The starting design was an antibody Fv against the molybdopterin synthase sulfur carrier subunit from Actinomycetes. All structures and shifts in binding described here came from computation, not experiment.

Target sequence: MSGGVTVRVPRALASIVGGERSVHVPLDTASTVSHVLDVLAGEFPVLGRRIRDETGALRRYVNVYVDGEDVRLLGGVGTAVAPGQELQILQSVAGG

Starting design: VH: QVQLVQSGAEVKKPGSSVKVSCKASGYNFKYMVLEWVRQAPGQGLEWMGIISPIMDIIDYNQRFKGRVTITADESTSTAYMELSSLRSEDTAVYYCARLPFGTNIDRDLWGQGTLVTVSS VL: DIVMTQTPLSLSVTPGQPASISCRSSQSLVEIKGNTYLHWYLQKPGQSPQLLIYELSNRASGVPDRFSGSGSGTDFTLKISRVEAEDVGVYYCMQYKRMPPTFGQGTKLEIK

A model of the two together, with the target as the first chain:
Amino acid sequence: MSGGVTVRVPRALASIVGGERSVHVPLDTASTVSHVLDVLAGEFPVLGRRIRDETGALRRYVNVYVDGEDVRLLGGVGTAVAPGQELQILQSVAGG
Amino acid sequence: QVQLVQSGAEVKKPGSSVKVSCKASGYNFKYMVLEWVRQAPGQGLEWMGIISPIMDIIDYNQRFKGRVTITADESTSTAYMELSSLRSEDTAVYYCARLPFGTNIDRDLWGQGTLVTVSS
Amino acid sequence: DIVMTQTPLSLSVTPGQPASISCRSSQSLVEIKGNTYLHWYLQKPGQSPQLLIYELSNRASGVPDRFSGSGSGTDFTLKISRVEAEDVGVYYCMQYKRMPPTFGQGTKLEIK
Repeated sequence: MSGGVTVRVPRALASIVGGERSVHVPLDTASTVSHVLDVLAGEFPVLGRRIRDETGALRRYVNVYVDGEDVRLLGGVGTAVAPGQELQILQSVAGG
Repeated sequence: QVQLVQSGAEVKKPGSSVKVSCKASGYNFKYMVLEWVRQAPGQGLEWMGIISPIMDIIDYNQRFKGRVTITADESTSTAYMELSSLRSEDTAVYYCARLPFGTNIDRDLWGQGTLVTVSS
Repeated sequence: DIVMTQTPLSLSVTPGQPASISCRSSQSLVEIKGNTYLHWYLQKPGQSPQLLIYELSNRASGVPDRFSGSGSGTDFTLKISRVEAEDVGVYYCMQYKRMPPTFGQGTKLEIK
């Protein structure tokens, strides 16, 4: 439970992280979404390339939520995140 | 509005291949996540694989690895599933579907199904 | 692969009476934060499957409130409070917690 952040990944990307829908990212103290995504990208480079562009910004088709709150409505990748919280990565499905 | 229209029924001999098409309309195809599911006569549903064009991801049920190839052509808004080395056990209705996914977890959309019959 | 087991495989129900379908998974479908990776589908005669219940207990758009889903861990139930003629078909549970997604064998519901 404690000592990090649970990151839920889209079903389409689950096999890249071992077939599970979640990945644990160790975190001792409060940090940022950007840091958590950096840790993920270090462990799973393919995942990293699918969620952020070369500038480090989230791709347009990627939504990230911290405990259910859309980070685009907050500080973007600079949004605070603390041990025990959950990140959810979703593909935005525009239209339809 | 949004539709998935599949190619027609096929009769194939053992050892051959089949390629089923799935044309999407009414939606930005690049954002569509399509999955393939088959159903043998009188049997249940079996997931075969998934493609996300915008995420550049294709994944397969390991049970079919080596025999199934899923592709997409964005210019025609069409996805394809090719199954090779056909056996009689591959006789089934093959569906393409937009299953619950991402921000559309609350809805699905299925093609009409394509019957593939493998007989000697 | 996570095995999904449905009971009964066939069910015959008098119109207006309740029906209950069970689904059991070989592994827990609950995530650390309480999400449950389970859907229910209905395939009416001659049709493609259609989503009925998503994420354990949420009805898909247009699904009547006589349908409800519940359960925990590895045991799940779909209930129909009053069966109607339009409810005939085969019901499938599906897990999407681990790749590959897998379906139960199906439960055929008939009126009589």

Residues are numbered sequentially along each chain, not by an antibody scheme.

Heavy-chain Ile50, Ile54, Met55 and Ile57, in CDR-H2, covered a patch around target Ala12, Leu13, Tyr61 and Gln91, while heavy-chain Glu35 formed a salt bridge with target Arg11. The light chain lay along the target from Gly19 to Ser22 and reached its Glu86. This design was the first baseline.

## Candidate 1: light-chain 98

The change was tyrosine in place of light-chain Arg98, which had formed a salt bridge with target Glu20. The modelled interaction became much weaker. No reliable pose emerged, but the loss of charge pairing was a likely cause.

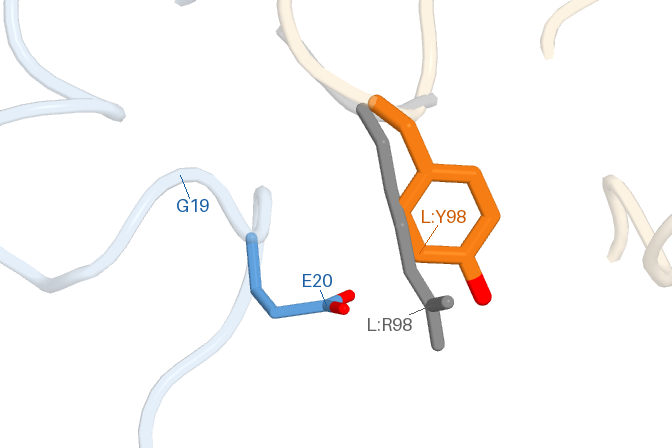
Tyrosine (orange) in place of light-chain Arg98 (gray), overlaid on the baseline pose beside target Gly19 and Glu20 (blue). The close-ups each come from a single predicted structure, whose polar contacts are dashed; the text goes by what most predictions agree on, which may be fewer bonds.

## Candidate 2: light-chain 37

Isoleucine went in place of light-chain Tyr37, which had rested against target Arg21. This greatly weakened the modelled interaction and left the pose uncertain. A short, branched side chain probably could not replace the flat surface that a ring offers arginine.

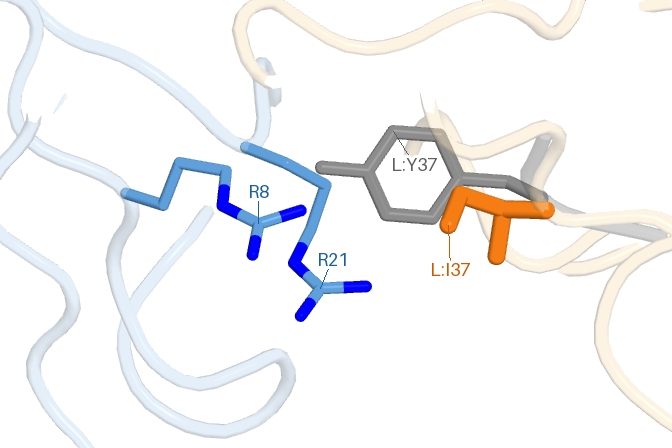
Isoleucine in place of light-chain Tyr37, overlaid on the baseline pose near target Arg8 and Arg21.

## Candidate 3: heavy-chain 59

Proline was tried in place of heavy-chain Asp59, a hydrogen-bond partner of target Ser15. The modelled interaction was far weaker, with no dependable structure. Proline lacks both a polar side chain and a backbone NH, so it may have cost that bond and disturbed the local fold.

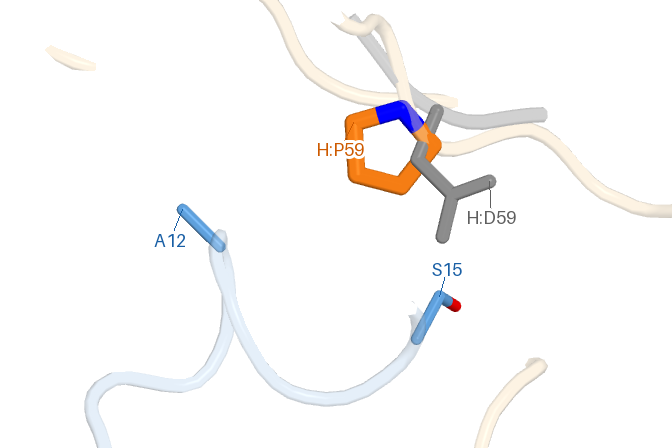
Proline in place of heavy-chain Asp59, overlaid on the baseline pose near target Ala12 and Ser15.

## Candidate 4: heavy-chain 35 and 101

Tyrosines went in place of heavy-chain Glu35, the partner of target Arg11, and heavy-chain Phe101, which had lain against target Pro10, Arg11, Ala12 and Gln91. A much weaker modelled interaction followed, and the pose was unresolved. Either the lost charge or crowding could have been responsible.

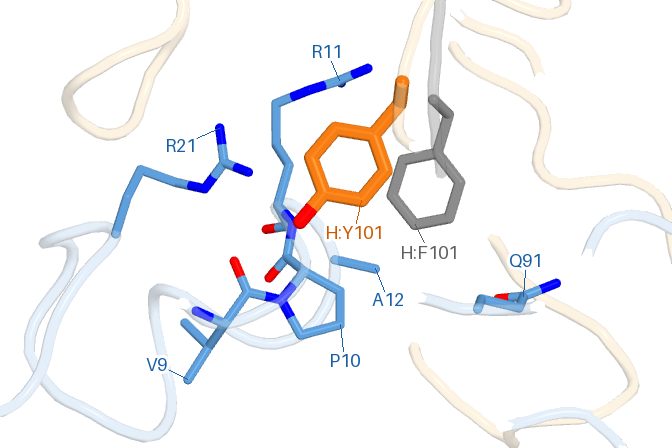
Tyrosine in place of heavy-chain Phe101, overlaid on the baseline pose near target Pro10, Arg11, Ala12 and Gln91.

## Candidate 5: heavy-chain 59

Histidine in place of heavy-chain Asp59 altered the residue bonded to target Ser15. The modelled interaction weakened. The new contacts were unclear, though the result, like that for proline, suggested that a small acidic residue suited this spot.

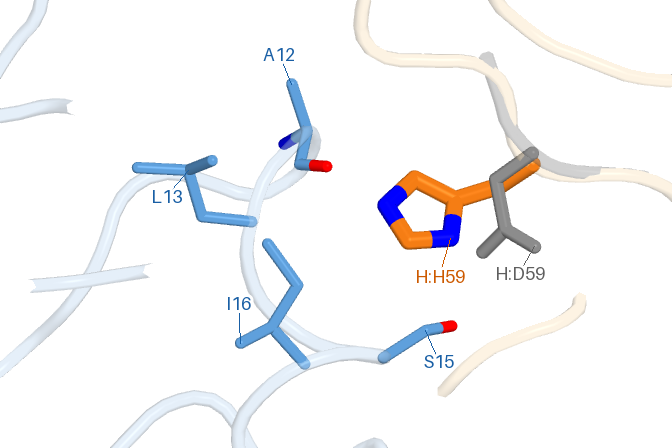
Histidine in place of heavy-chain Asp59, overlaid on the baseline pose near target Ala12, Ser15 and Ile16.

## Candidate 6: heavy-chain 27

This candidate had leucine in place of heavy-chain Tyr27, which had touched the target's tail from Ala94 to Gly96 and hydrogen-bonded to the Ala94 backbone. The modelled interaction weakened sharply, and no trustworthy pose was found. Leucine, lacking the ring and hydroxyl, may have held the tail or supported its own loop less well.

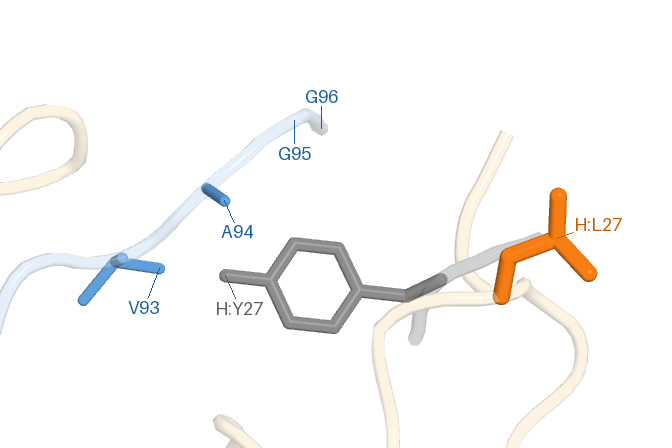
Leucine in place of heavy-chain Tyr27, overlaid on the baseline pose beside target Val93 through Gly96.

## Candidate 7: heavy-chain 52

Leucine was put in place of heavy-chain Ser52, which had hydrogen-bonded to target Gln91. The result was a weaker modelled interaction. Its geometry was uncertain, but leucine cannot make that bond and was perhaps too bulky.

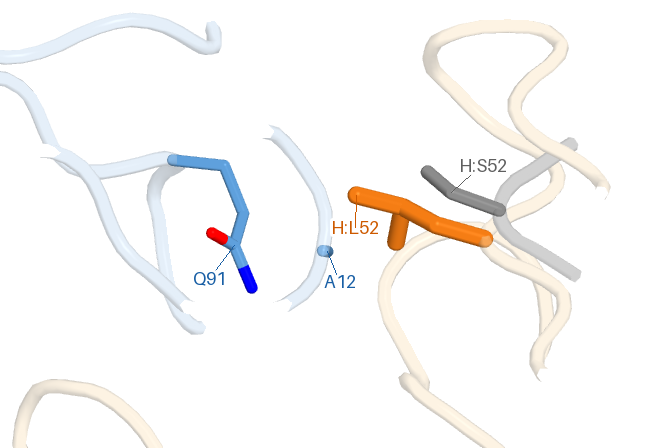
Leucine in place of heavy-chain Ser52, with target Ala12 and Gln91.

## Candidate 8: light-chain 98

Phenylalanine went in place of light-chain Arg98, the salt-bridge partner of target Glu20. The modelled interaction came out far weaker, without a settled pose. Both neutral rings tried here had fared alike, pointing to a need for arginine's charge or reach.

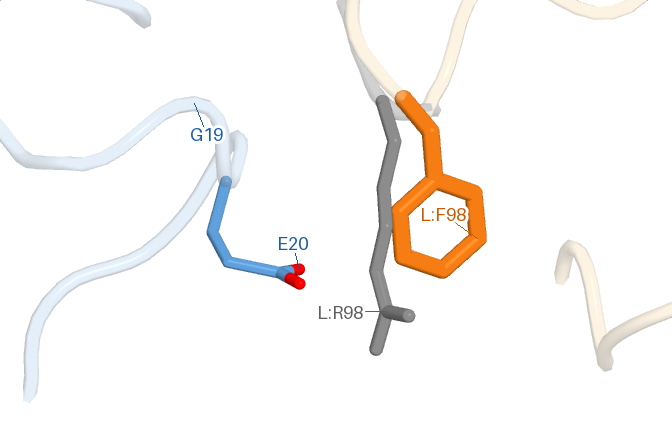
Phenylalanine in place of light-chain Arg98, overlaid on the baseline pose beside target Gly19 and Glu20.

## Candidate 9: heavy-chain 101

Threonine in place of heavy-chain Phe101 removed the ring lying against target Pro10, Arg11, Ala12 and Gln91. The modelled interaction grew stronger, and this candidate became the baseline.

The threonine only grazed target Arg11, while heavy-chain Asp59 now packed against target Ser15. These contacts did not readily explain the gain. Possibly the ring had been crowding the target, and a smaller residue let the surrounding loops settle.

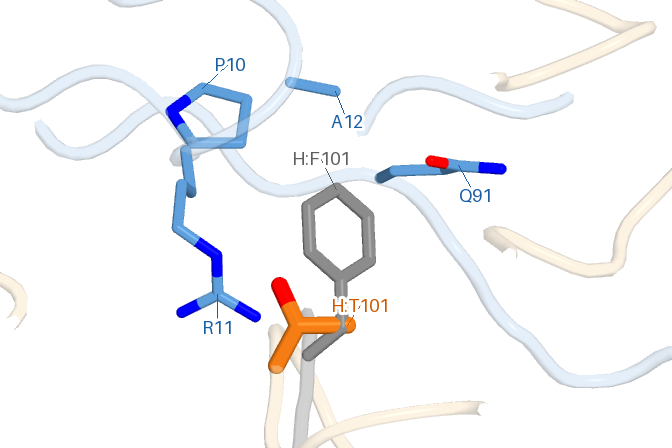
Threonine in place of heavy-chain Phe101, with target Pro10, Arg11, Ala12 and Gln91.

## Candidate 10: light-chain 33

Arginine was tried in place of light-chain Lys33, which had leaned on target Glu86. The modelled interaction was essentially unchanged, so lysine stayed. Arginine kept that contact, formed a salt bridge with target Asp67 and hydrogen-bonded to the backbone of target Gly84. The cost of desolvating and ordering these groups may have offset the added bonds.

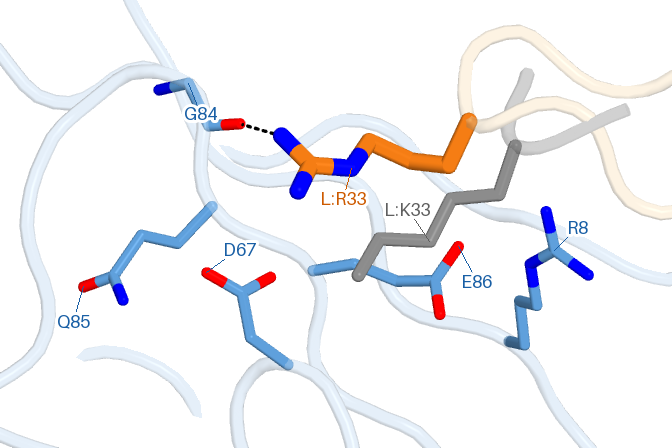
Arginine in place of light-chain Lys33, with target Asp67, Gly84 and Glu86.

## Candidate 11: light-chain 96 and 97

Tryptophans went in place of light-chain Tyr96, whose backbone had bonded to target Arg21, and light-chain Lys97, which had only brushed target Gly19, Glu20 and Arg21. Together they made the modelled interaction much weaker. The Fv could not be placed reliably, perhaps because the large rings distorted CDR-L3.

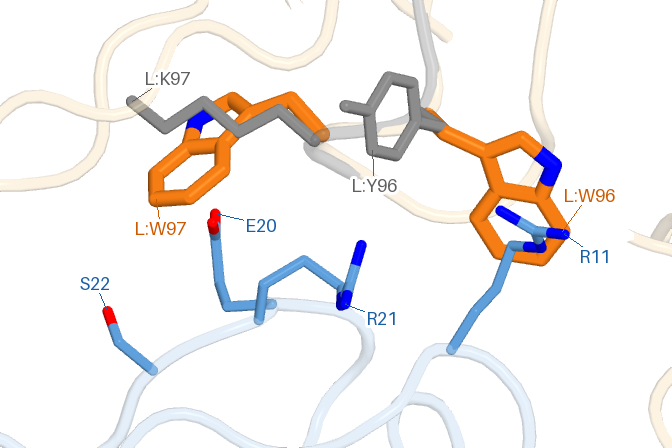
Tryptophans in place of light-chain Tyr96 and Lys97, overlaid on the baseline pose near target Arg11, Glu20 and Arg21.

## Candidate 12: heavy-chain 55 and 57

This candidate carried tyrosines in place of heavy-chain Met55 and Ile57. The methionine had contacted target Leu13, Tyr61 and Gln91, and the isoleucine target Ala12, Leu13, Ile16 and Arg50. The modelled interaction was greatly weakened and the arrangement unclear. Rigid rings with polar tips probably fitted this largely nonpolar patch poorly, though neither change was tested alone.

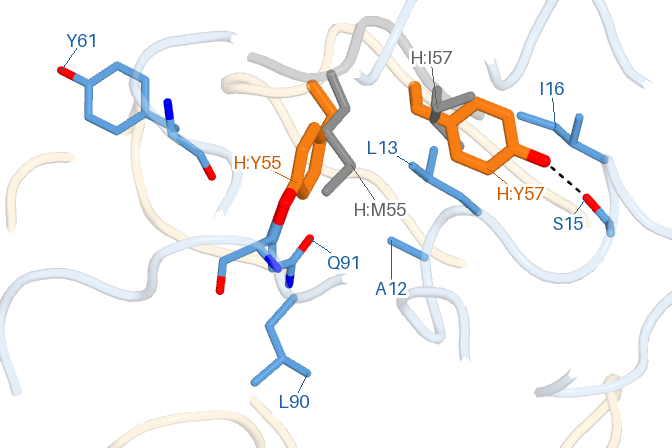
Tyrosines in place of heavy-chain Met55 and Ile57, with target Ala12, Leu13, Ile16, Tyr61 and Gln91.

## Candidate 13: light-chain 98 and 99

Serine went in place of light-chain Arg98, and lysine in place of light-chain Met99. The arginine had paired with target Glu20, while the methionine had touched target Arg11, Ala14 and Gly19, bonding backbone to backbone with the last. The modelled interaction became far weaker, with no credible pose. Losing the salt bridge or bringing positive charge near target Arg11 could each have contributed.

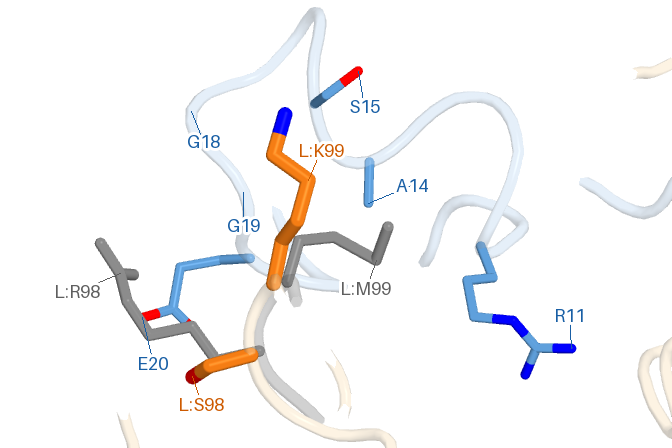
Serine and lysine in place of light-chain Arg98 and Met99, overlaid on the baseline pose near target Arg11, Ala14, Gly19 and Glu20.

## Candidate 14: light-chain 31

Aspartate in place of light-chain Glu31 shortened a side chain that, in this baseline, scarcely met target Ser22. The modelled interaction became much stronger, and the change was carried forward.

The aspartate sat near target Glu86, a like-charge pairing that would not itself be expected to help. Nearby, however, light-chain Lys33 gained contact with target Thr6, and light-chain Asn35 met target Arg8 and hydrogen-bonded to target Glu86. Removing a methylene may have let CDR-L1 sit closer.

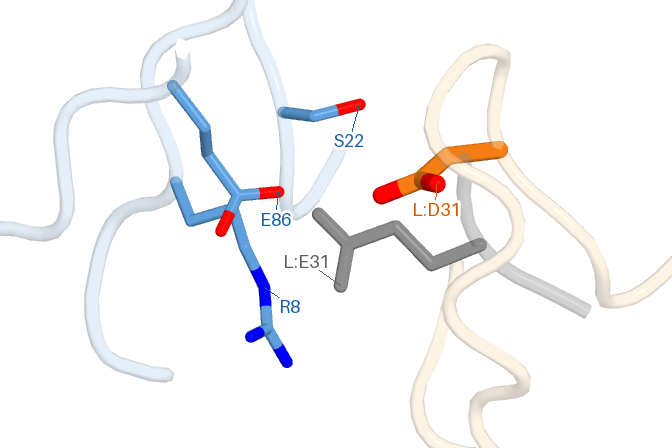
Aspartate in place of light-chain Glu31, with target Arg8, Ser22 and Glu86.

## Candidate 15: light-chain 37

Isoleucine was again put in place of light-chain Tyr37, which now lay against target Arg8 and Arg21 and hydrogen-bonded to the former. The modelled interaction weakened steeply. Although the pose was unreliable, the repeated result suggested that the tyrosine's fit against arginine mattered in both backgrounds.

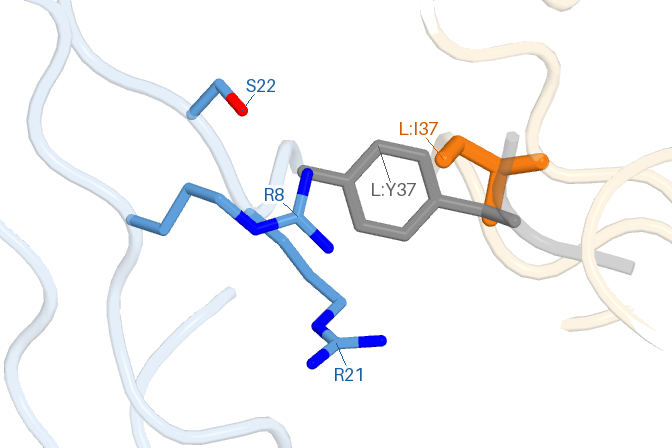
Isoleucine in place of light-chain Tyr37, with target Arg8, Arg21 and Ser22.

## Candidate 16: heavy-chain 50

The change was tryptophan in place of heavy-chain Ile50, which had sat against target Arg11 and Ala12. It gave a far weaker modelled interaction and no well-defined complex. There was probably too little room for an indole beside this target helix.

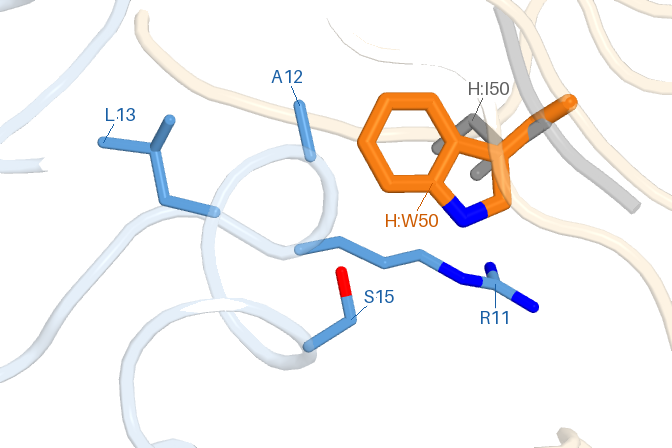
Tryptophan in place of heavy-chain Ile50, with target Arg11, Ala12, Leu13 and Ser15.

## Candidate 17: heavy-chain 54 and 59

Threonine went in place of heavy-chain Ile54, which had touched target Tyr61, and arginine in place of heavy-chain Asp59, which had bonded to target Ser15. The modelled interaction was much weaker and the contacts uncertain. Earlier results made losing the aspartate a plausible cause, but reduced nonpolar packing may also have mattered.

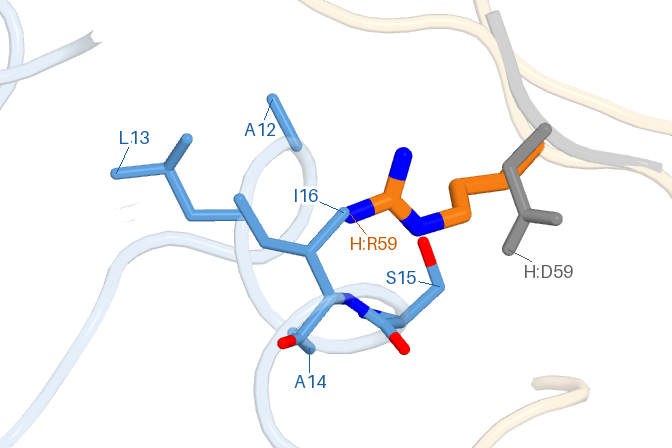
Arginine in place of heavy-chain Asp59, overlaid on the baseline pose beside target Ala12 through Ile16.

## Candidate 18: light-chain 32 and 96

Aspartates went in place of light-chain Ile32, which had touched target Thr6, and light-chain Tyr96, which had met target Arg21 through packing and a backbone hydrogen bond. The modelled interaction strengthened greatly, and both changes were kept.

Light-chain Asp32 hydrogen-bonded to target Thr6 and His24, while light-chain Asp96 formed salt bridges with target Arg11 and Arg21. Light-chain Asp31 gained a bond to target Ser22. Heavy-chain Tyr31 now touched target Ala94 as heavy-chain Tyr27 released it, and heavy-chain Asp59 lost its hydrogen bond to target Ser15 but stayed in contact. Better polar and charge pairing probably outweighed these losses, although neither change could be credited alone.

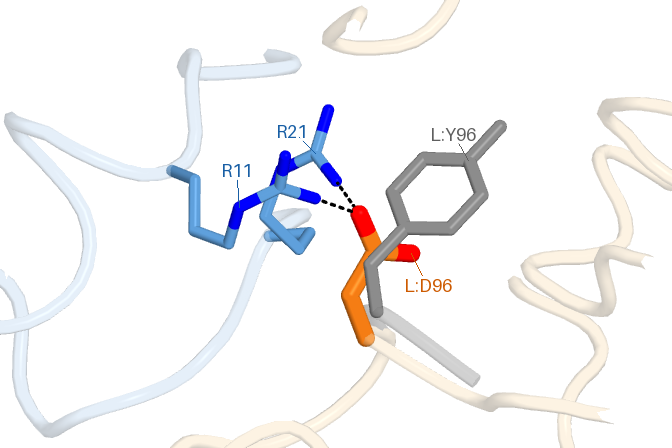
Aspartate in place of light-chain Tyr96, with target Arg11 and Arg21.

## The resulting design

Candidate 18 was the best overall, with a modelled interaction far stronger than the starting design's and a confidently predicted interface. It carried threonine in place of heavy-chain Phe101 and aspartates in place of light-chain Glu31, Ile32 and Tyr96.

Final design: VH: QVQLVQSGAEVKKPGSSVKVSCKASGYNFKYMVLEWVRQAPGQGLEWMGIISPIMDIIDYNQRFKGRVTITADESTSTAYMELSSLRSEDTAVYYCARLPTGTNIDRDLWGQGTLVTVSS VL: DIVMTQTPLSLSVTPGQPASISCRSSQSLVDDKGNTYLHWYLQKPGQSPQLLIYELSNRASGVPDRFSGSGSGTDFTLKISRVEAEDVGVYYCMQDKRMPPTFGQGTKLEIK

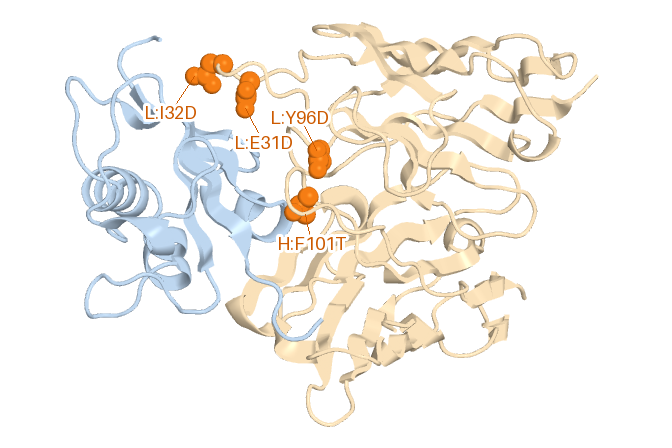
The whole final complex, with the target pale blue, the binder pale orange and side chains that differ from the start as orange spheres.

The predictions favored acidic partners for the target's arginines: heavy-chain Glu35 for Arg11, light-chain Asp96 for Arg11 and Arg21 and, though never varied, light-chain Glu55 for Arg8 and heavy-chain Asp56 for Arg50. They also favored light-chain Arg98 opposite target Glu20, light-chain Tyr37 against target Arg8 and Arg21, and short acidic residues at light-chain 31 and 32.

Around target Ala12, Leu13 and Tyr61, the preferred designs kept aliphatic side chains at heavy-chain 50, 54, 55 and 57, flanked by small polar ones at heavy-chain 52, 59 and 101. The predictions argued against adding large rings in CDR-H2 or CDR-L3, removing established salt bridges, replacing heavy-chain Asp59, or trading contacting tyrosines for aliphatic residues.